Student: The target is a phage tail assembly chaperone-like domain-containing protein.

Target sequence: MTDAEIAEATSSEDVSPFDNLIGELRESRNAKLQQTDWMTCSDSPTMTDEWRTYRQALRDITQNLQTVDDVKSVTWPTKPE

Starting antibody Fv, with heavy (HC) and light (LC) chains each numbered sequentially: VH: EVQLVESGGGLVQPGGSLRLSCAASGFTIGSSIIHWVRQAPGKGLEWVGLIAPKRDKIIYDPKFQDRATISADNSKNTAYLQMNSLRAEDTAVYYCARLYATSLDYWGQGTLVTVSS VL: DIQMTQSPSSLSASVGDRVTITCRASRDIYGELNWYQQKPGKAPKVLIYYADNLMEGVPSRFSGSGSGTDYTLTISSLQPEDFATYYCLQLGSGPNTFGQGTKVEIK

Tutor: All structures and outcomes here are computed predictions, not measurements.

Student: HC A101 touches target N30 and hydrogen-bonds to D37 through its backbone; LC N96 touches target C41. How do HC A101T and LC N96W together affect complex formation?

Tutor: It is predicted to be disfavoured, with no reliable pose. Either larger side chain could crowd the interface.

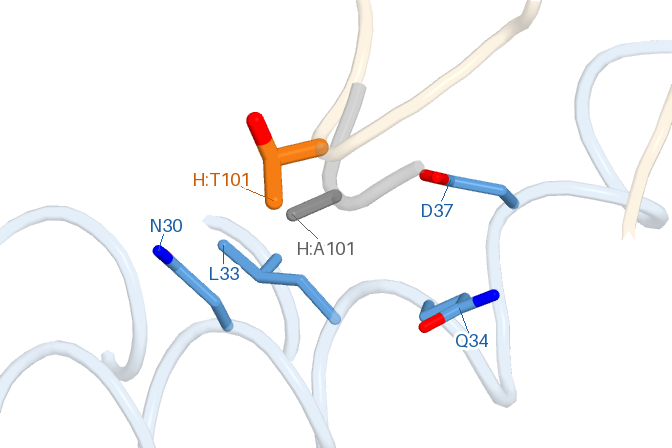
HC A101T near target N30, L33, Q34 and D37, with the old side chain gray, the new orange and target residues blue. Only one of the repeated predictions is pictured each time, with dashes for its possible hydrogen bonds; a bond that most other predictions lack is treated as absent in the text.

Student: HC R55 rests on target W38, and HC I59 on C41. Claim: HC R55H with I59T binds better than the reference. Agree?

Tutor: Agree, as predicted, and it becomes the reference. H55 both packs against and hydrogen-bonds to W38, T59 only grazes C41, and HC K57 gains a hydrogen bond to target S42. The histidine ring may suit tryptophan, but neither mutation is isolated.

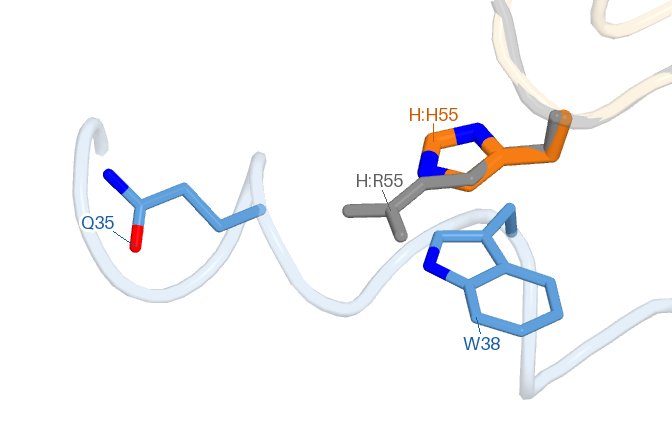
HC R55H near target Q35 and W38.

Student: In CDR-H3, L99 contacts target D37, and Y100 contacts N30 and Q34. What would you anticipate from HC L99I with Y100H?

Tutor: A steep predicted decline, without a credible pose. Earlier branching or a smaller ring might spoil the fit against these helical residues.

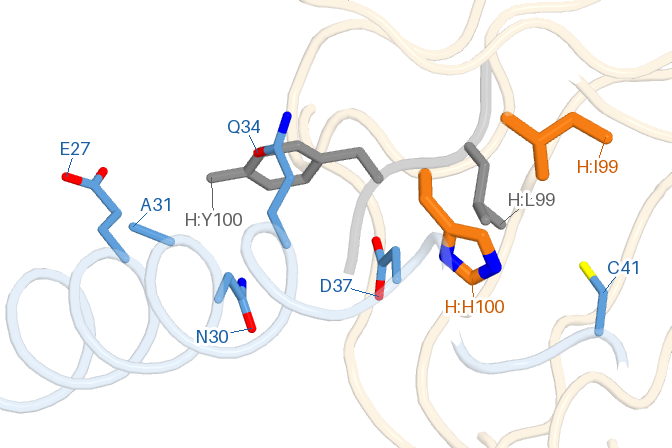
HC L99I and Y100H near target N30, Q34 and D37.

Student: HC I33 packs against target D37 and W38, while LC D52 forms a salt bridge with target R59. Summarise the consequence of HC I33L with LC D52S.

Tutor: Reduced predicted binding. L33 keeps both contacts, but S52 has no stable partner. LC Y49 also loses target N30, and LC Y50 loses target L33. Removing the charge pair is a plausible cause.

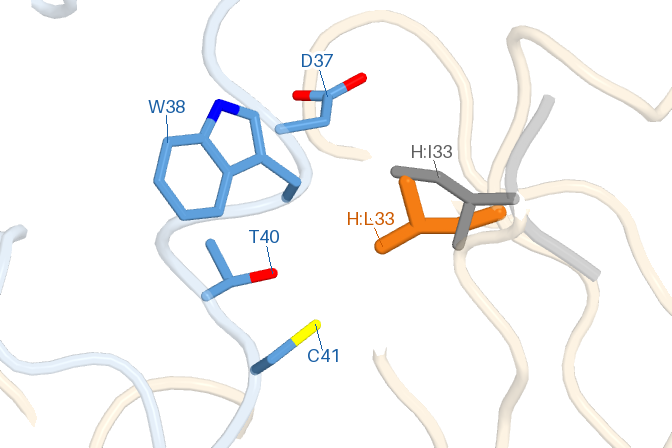
HC I33L near target D37, W38, T40 and C41.

Student: Again HC I33 lies on target D37 and W38, and LC N96 on C41. Is HC I33W with LC N96V better or worse?

Tutor: Much worse in the prediction, which finds no dependable pose. Tryptophan may be too bulky, or the asparagine's polar amide may matter.

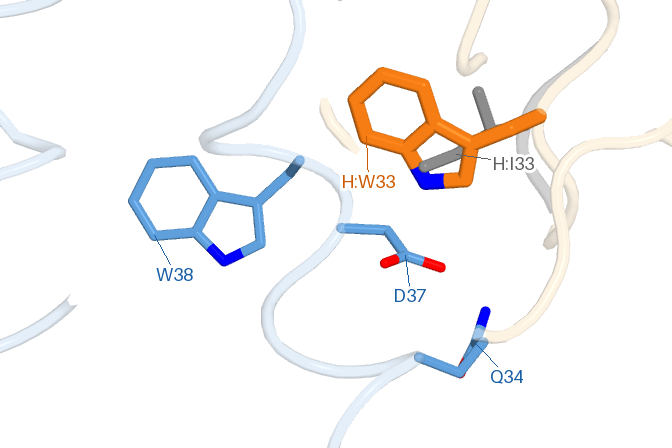
HC I33W near target Q34, D37 and W38.

Student: HC K57, in CDR-H2, hydrogen-bonds to target S42. Does HC K57N sacrifice binding strength?

Tutor: Yes, predicted strength falls sharply, and the pose is uncertain. The shorter asparagine perhaps cannot replace that bond in this setting.

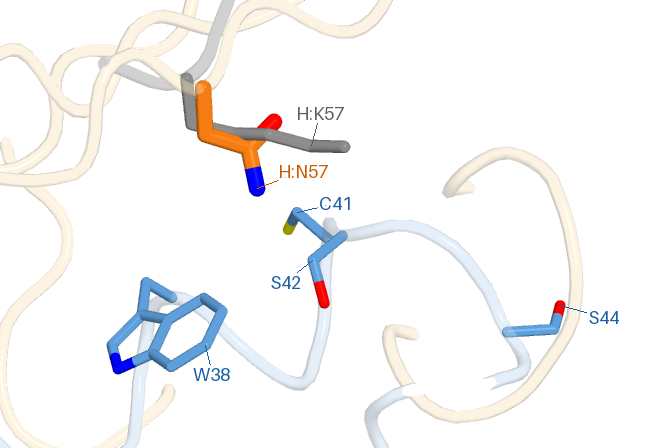
HC K57N near target W38, C41, S42 and S44.

Student: HC T102 makes a backbone hydrogen bond to target D37; LC E56 has no steady contact. Predict complex formation with HC T102E and LC E56W.

Tutor: It is predicted to be favoured, and this becomes the reference. E102 keeps the backbone bond, packs against target L33 and forms salt bridges with target R55 and R59. W56 lies against target R26, and HC S31 gains a backbone bond to Q34. Pairing a carboxylate with two arginines probably helps outweigh the loss of LC Y49's contacts with N30 and LC Y50's with L33.

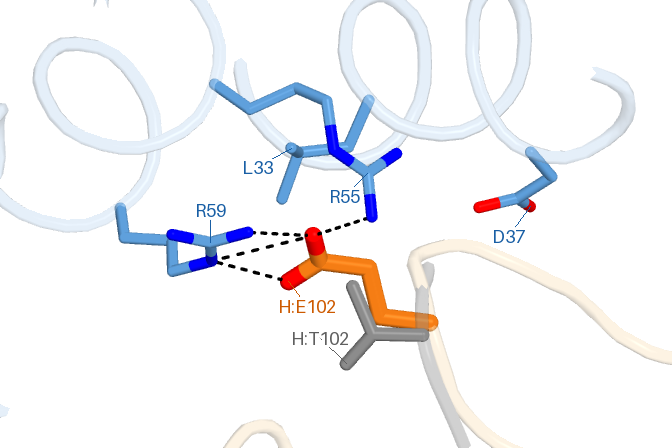
HC T102E near target L33, D37, R55 and R59.

Student: HC E102 now bridges target R55 and R59, and LC Y50 touches R59. Claim: HC E102S with LC Y50R binds better. Agree?

Tutor: Disagree; predicted binding is far worse, with no trustworthy pose. Removing a negative charge and adding a positive one beside arginines probably causes repulsion.

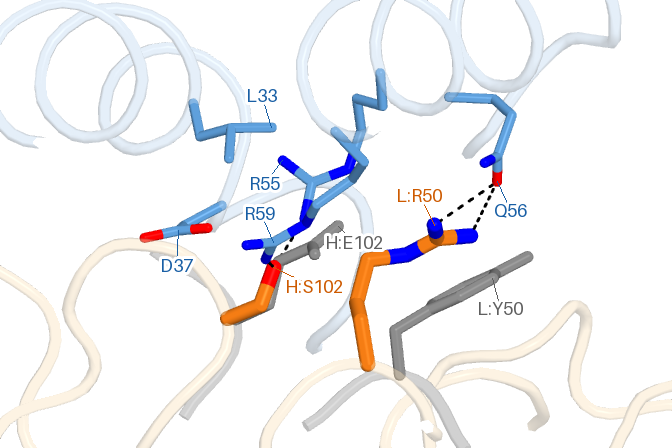
HC E102S and LC Y50R near target R55, Q56 and R59.

Student: What would you anticipate from HC E102I, replacing that bridging glutamate, with LC Y30N, replacing a tyrosine resting on target R52?

Tutor: A large predicted decline, leaving the pose unresolved. Isoleucine cannot pair with charges and asparagine offers less packing surface, so either could contribute.

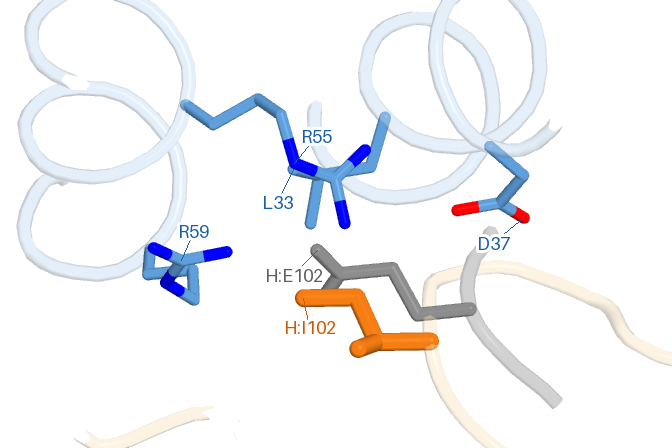
HC E102I near target L33, D37, R55 and R59.

Student: In the current reference, HC K57 only brushes target W38 and S42. Summarise the consequence of HC K57N here.

Tutor: Enhanced predicted binding, making this the reference. N57 merely skims target C41 and S42, but in CDR-L3 the L91 backbone bonds to target T40, and G94 gains backbone-to-backbone bonds with T40 and S42. With the lysine's hydrogen bond already gone, shortening it may let the interface settle. The same mutation can evidently fare differently on different backgrounds.

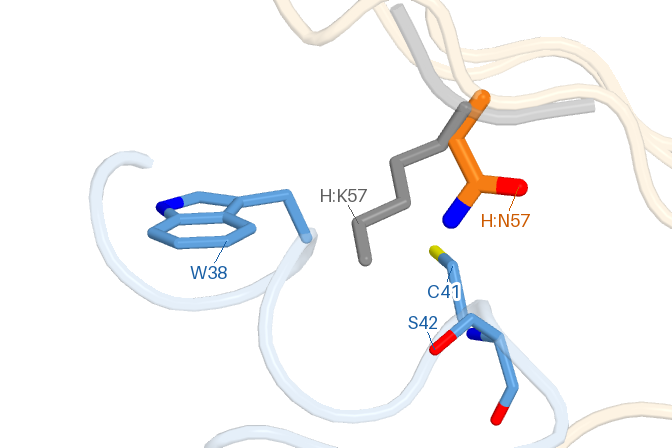
HC K57N near target W38, C41 and S42.

Student: LC Y49, a framework residue, hydrogen-bonds to target R29. Is LC Y49F better or worse?

Tutor: Worse, by prediction. F49 makes only glancing contact with target R29, L33 and R59, and the newly gained CDR-L3 bonds disappear. The missing hydroxyl probably helps position the light chain.

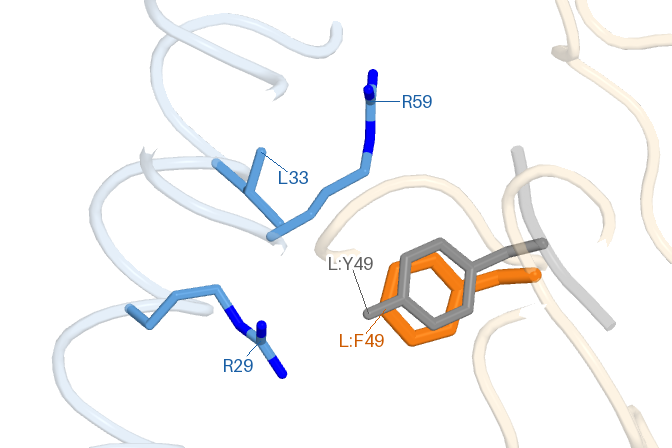
LC Y49F near target R29, L33 and R59.

Student: HC L99 packs against target D37. Does HC L99F sacrifice strength?

Tutor: Yes, predicted strength drops. F99 still touches D37, but the same CDR-L3 bonds to T40 and S42 vanish. The larger ring may nudge the neighbouring loop away.

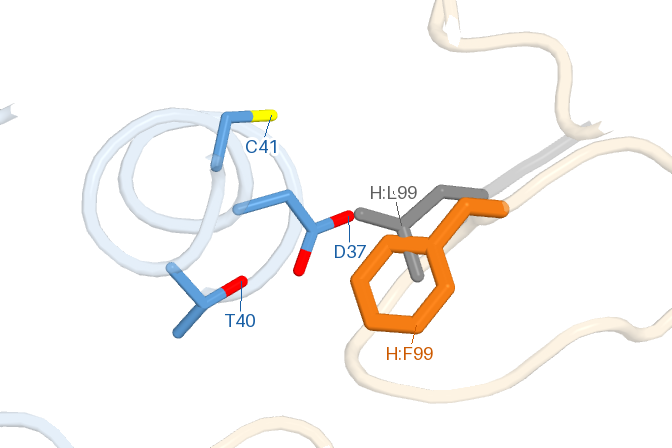
HC L99F near target D37, T40 and C41.

Student: HC I33 contacts target D37, W38 and C41; HC Y100 contacts N30 and Q34. Predict complex formation with HC I33L and Y100R.

Tutor: It is predicted to be strongly disfavoured. R100 keeps its neighbours and adds a salt bridge to target E27 and a hydrogen bond to Q34, which HC S31 and S32 also bond to. However, HC L33, L50 and T59 all lose target C41, and HC E102 loses target L33. The new polar contacts apparently cannot repay that lost fit.

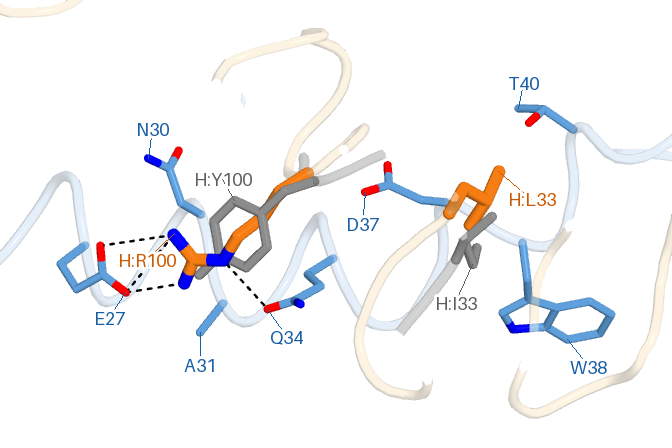
HC I33L and Y100R near target E27, Q34, D37 and W38.

Student: HC E102 touches target L33, bonds to D37 and bridges R55 and R59. Claim: reverting it alone, HC E102T, improves binding. Agree?

Tutor: Disagree; it is predicted to bind far worse. T102 retains only the backbone bond to D37. LC Y49 and Y50 recover their earlier contacts, but LC W56 leaves target R26, HC S31 leaves Q34, and HC A101 leaves L33. This isolates the glutamate's contribution, which likely comes from its charge and reach.

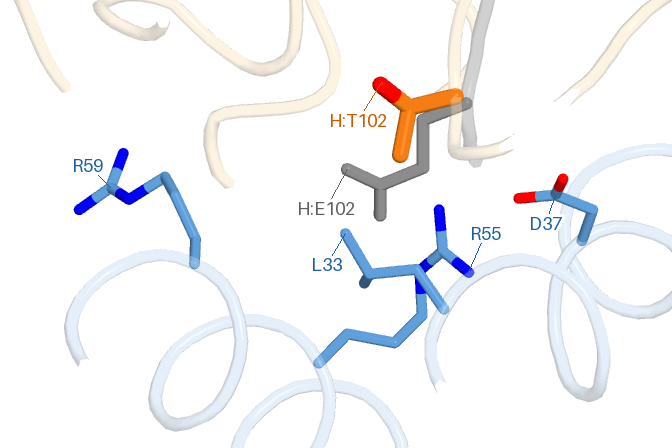
HC E102T near target L33, D37, R55 and R59.

Student: LC G92 grazes target T40 and P45, while LC G94 makes backbone bonds with T40, S42 and D43. What would you anticipate from LC G92A with G94S?

Tutor: A severe predicted decline. A92 hardly touches T40, and S94 keeps only a bond to D43. Glycine's small size and flexibility probably let the backbones meet, though the two mutations are not separated.

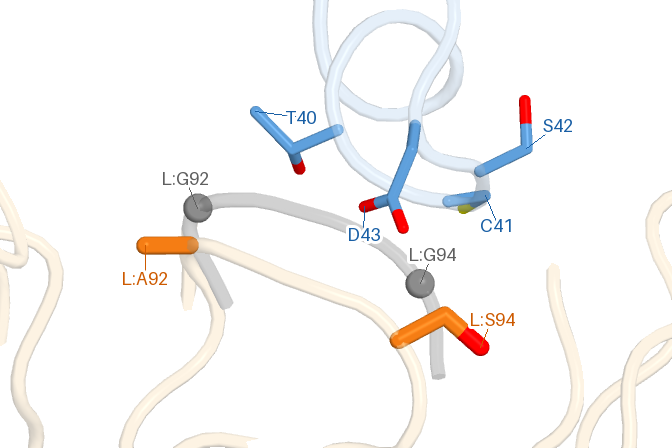
LC G92A and G94S near target T40, C41, S42 and D43.

Student: Which design is best overall?

Tutor: The one carrying HC R55H, K57N, I59T and T102E with LC E56W. Its modelled interface is confident, and it is predicted to bind far better than the start.

Final sequence: VH: EVQLVESGGGLVQPGGSLRLSCAASGFTIGSSIIHWVRQAPGKGLEWVGLIAPKHDNITYDPKFQDRATISADNSKNTAYLQMNSLRAEDTAVYYCARLYAESLDYWGQGTLVTVSS VL: DIQMTQSPSSLSASVGDRVTITCRASRDIYGELNWYQQKPGKAPKVLIYYADNLMWGVPSRFSGSGSGTDYTLTISSLQPEDFATYYCLQLGSGPNTFGQGTKVEIK

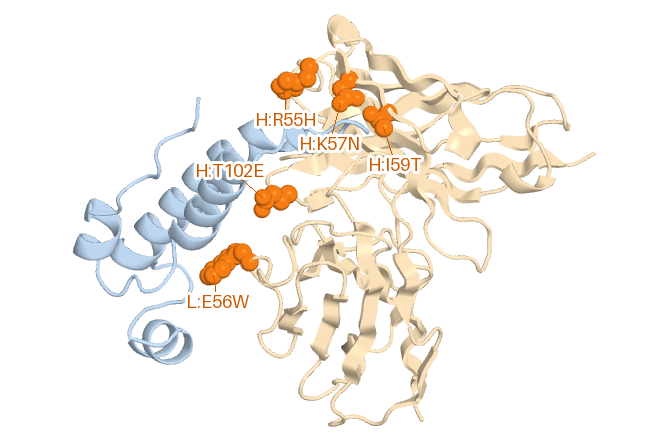
The whole final complex, with the target pale blue, the binder pale orange and side chains that differ from the start as orange spheres.

Student: What does this target want from a binder?

Tutor: The predictions favour glutamate at HC 102 facing target R55 and R59, with LC E32 also pairing with R55. They favour a snug fit around target D37, W38 and C41, supplied by HC I33, L50, H55 and L99, with T59 bonding to the C41 backbone. HC Y100 and a small A101 cover target N30, L33 and Q34.

In the light chain, they favour Y49's hydroxyl for target R29, aromatic side chains at 30, 50 and 56 against the target's arginines, and CDR-L3 glycines beside T40 to D43, although only Y49 is tested alone. HC N57 is favoured only in the later background.

They argue against removing acids or adding positive charge near target R55 and R59, enlarging HC L99, and trading packing around C41 for peripheral polar contacts.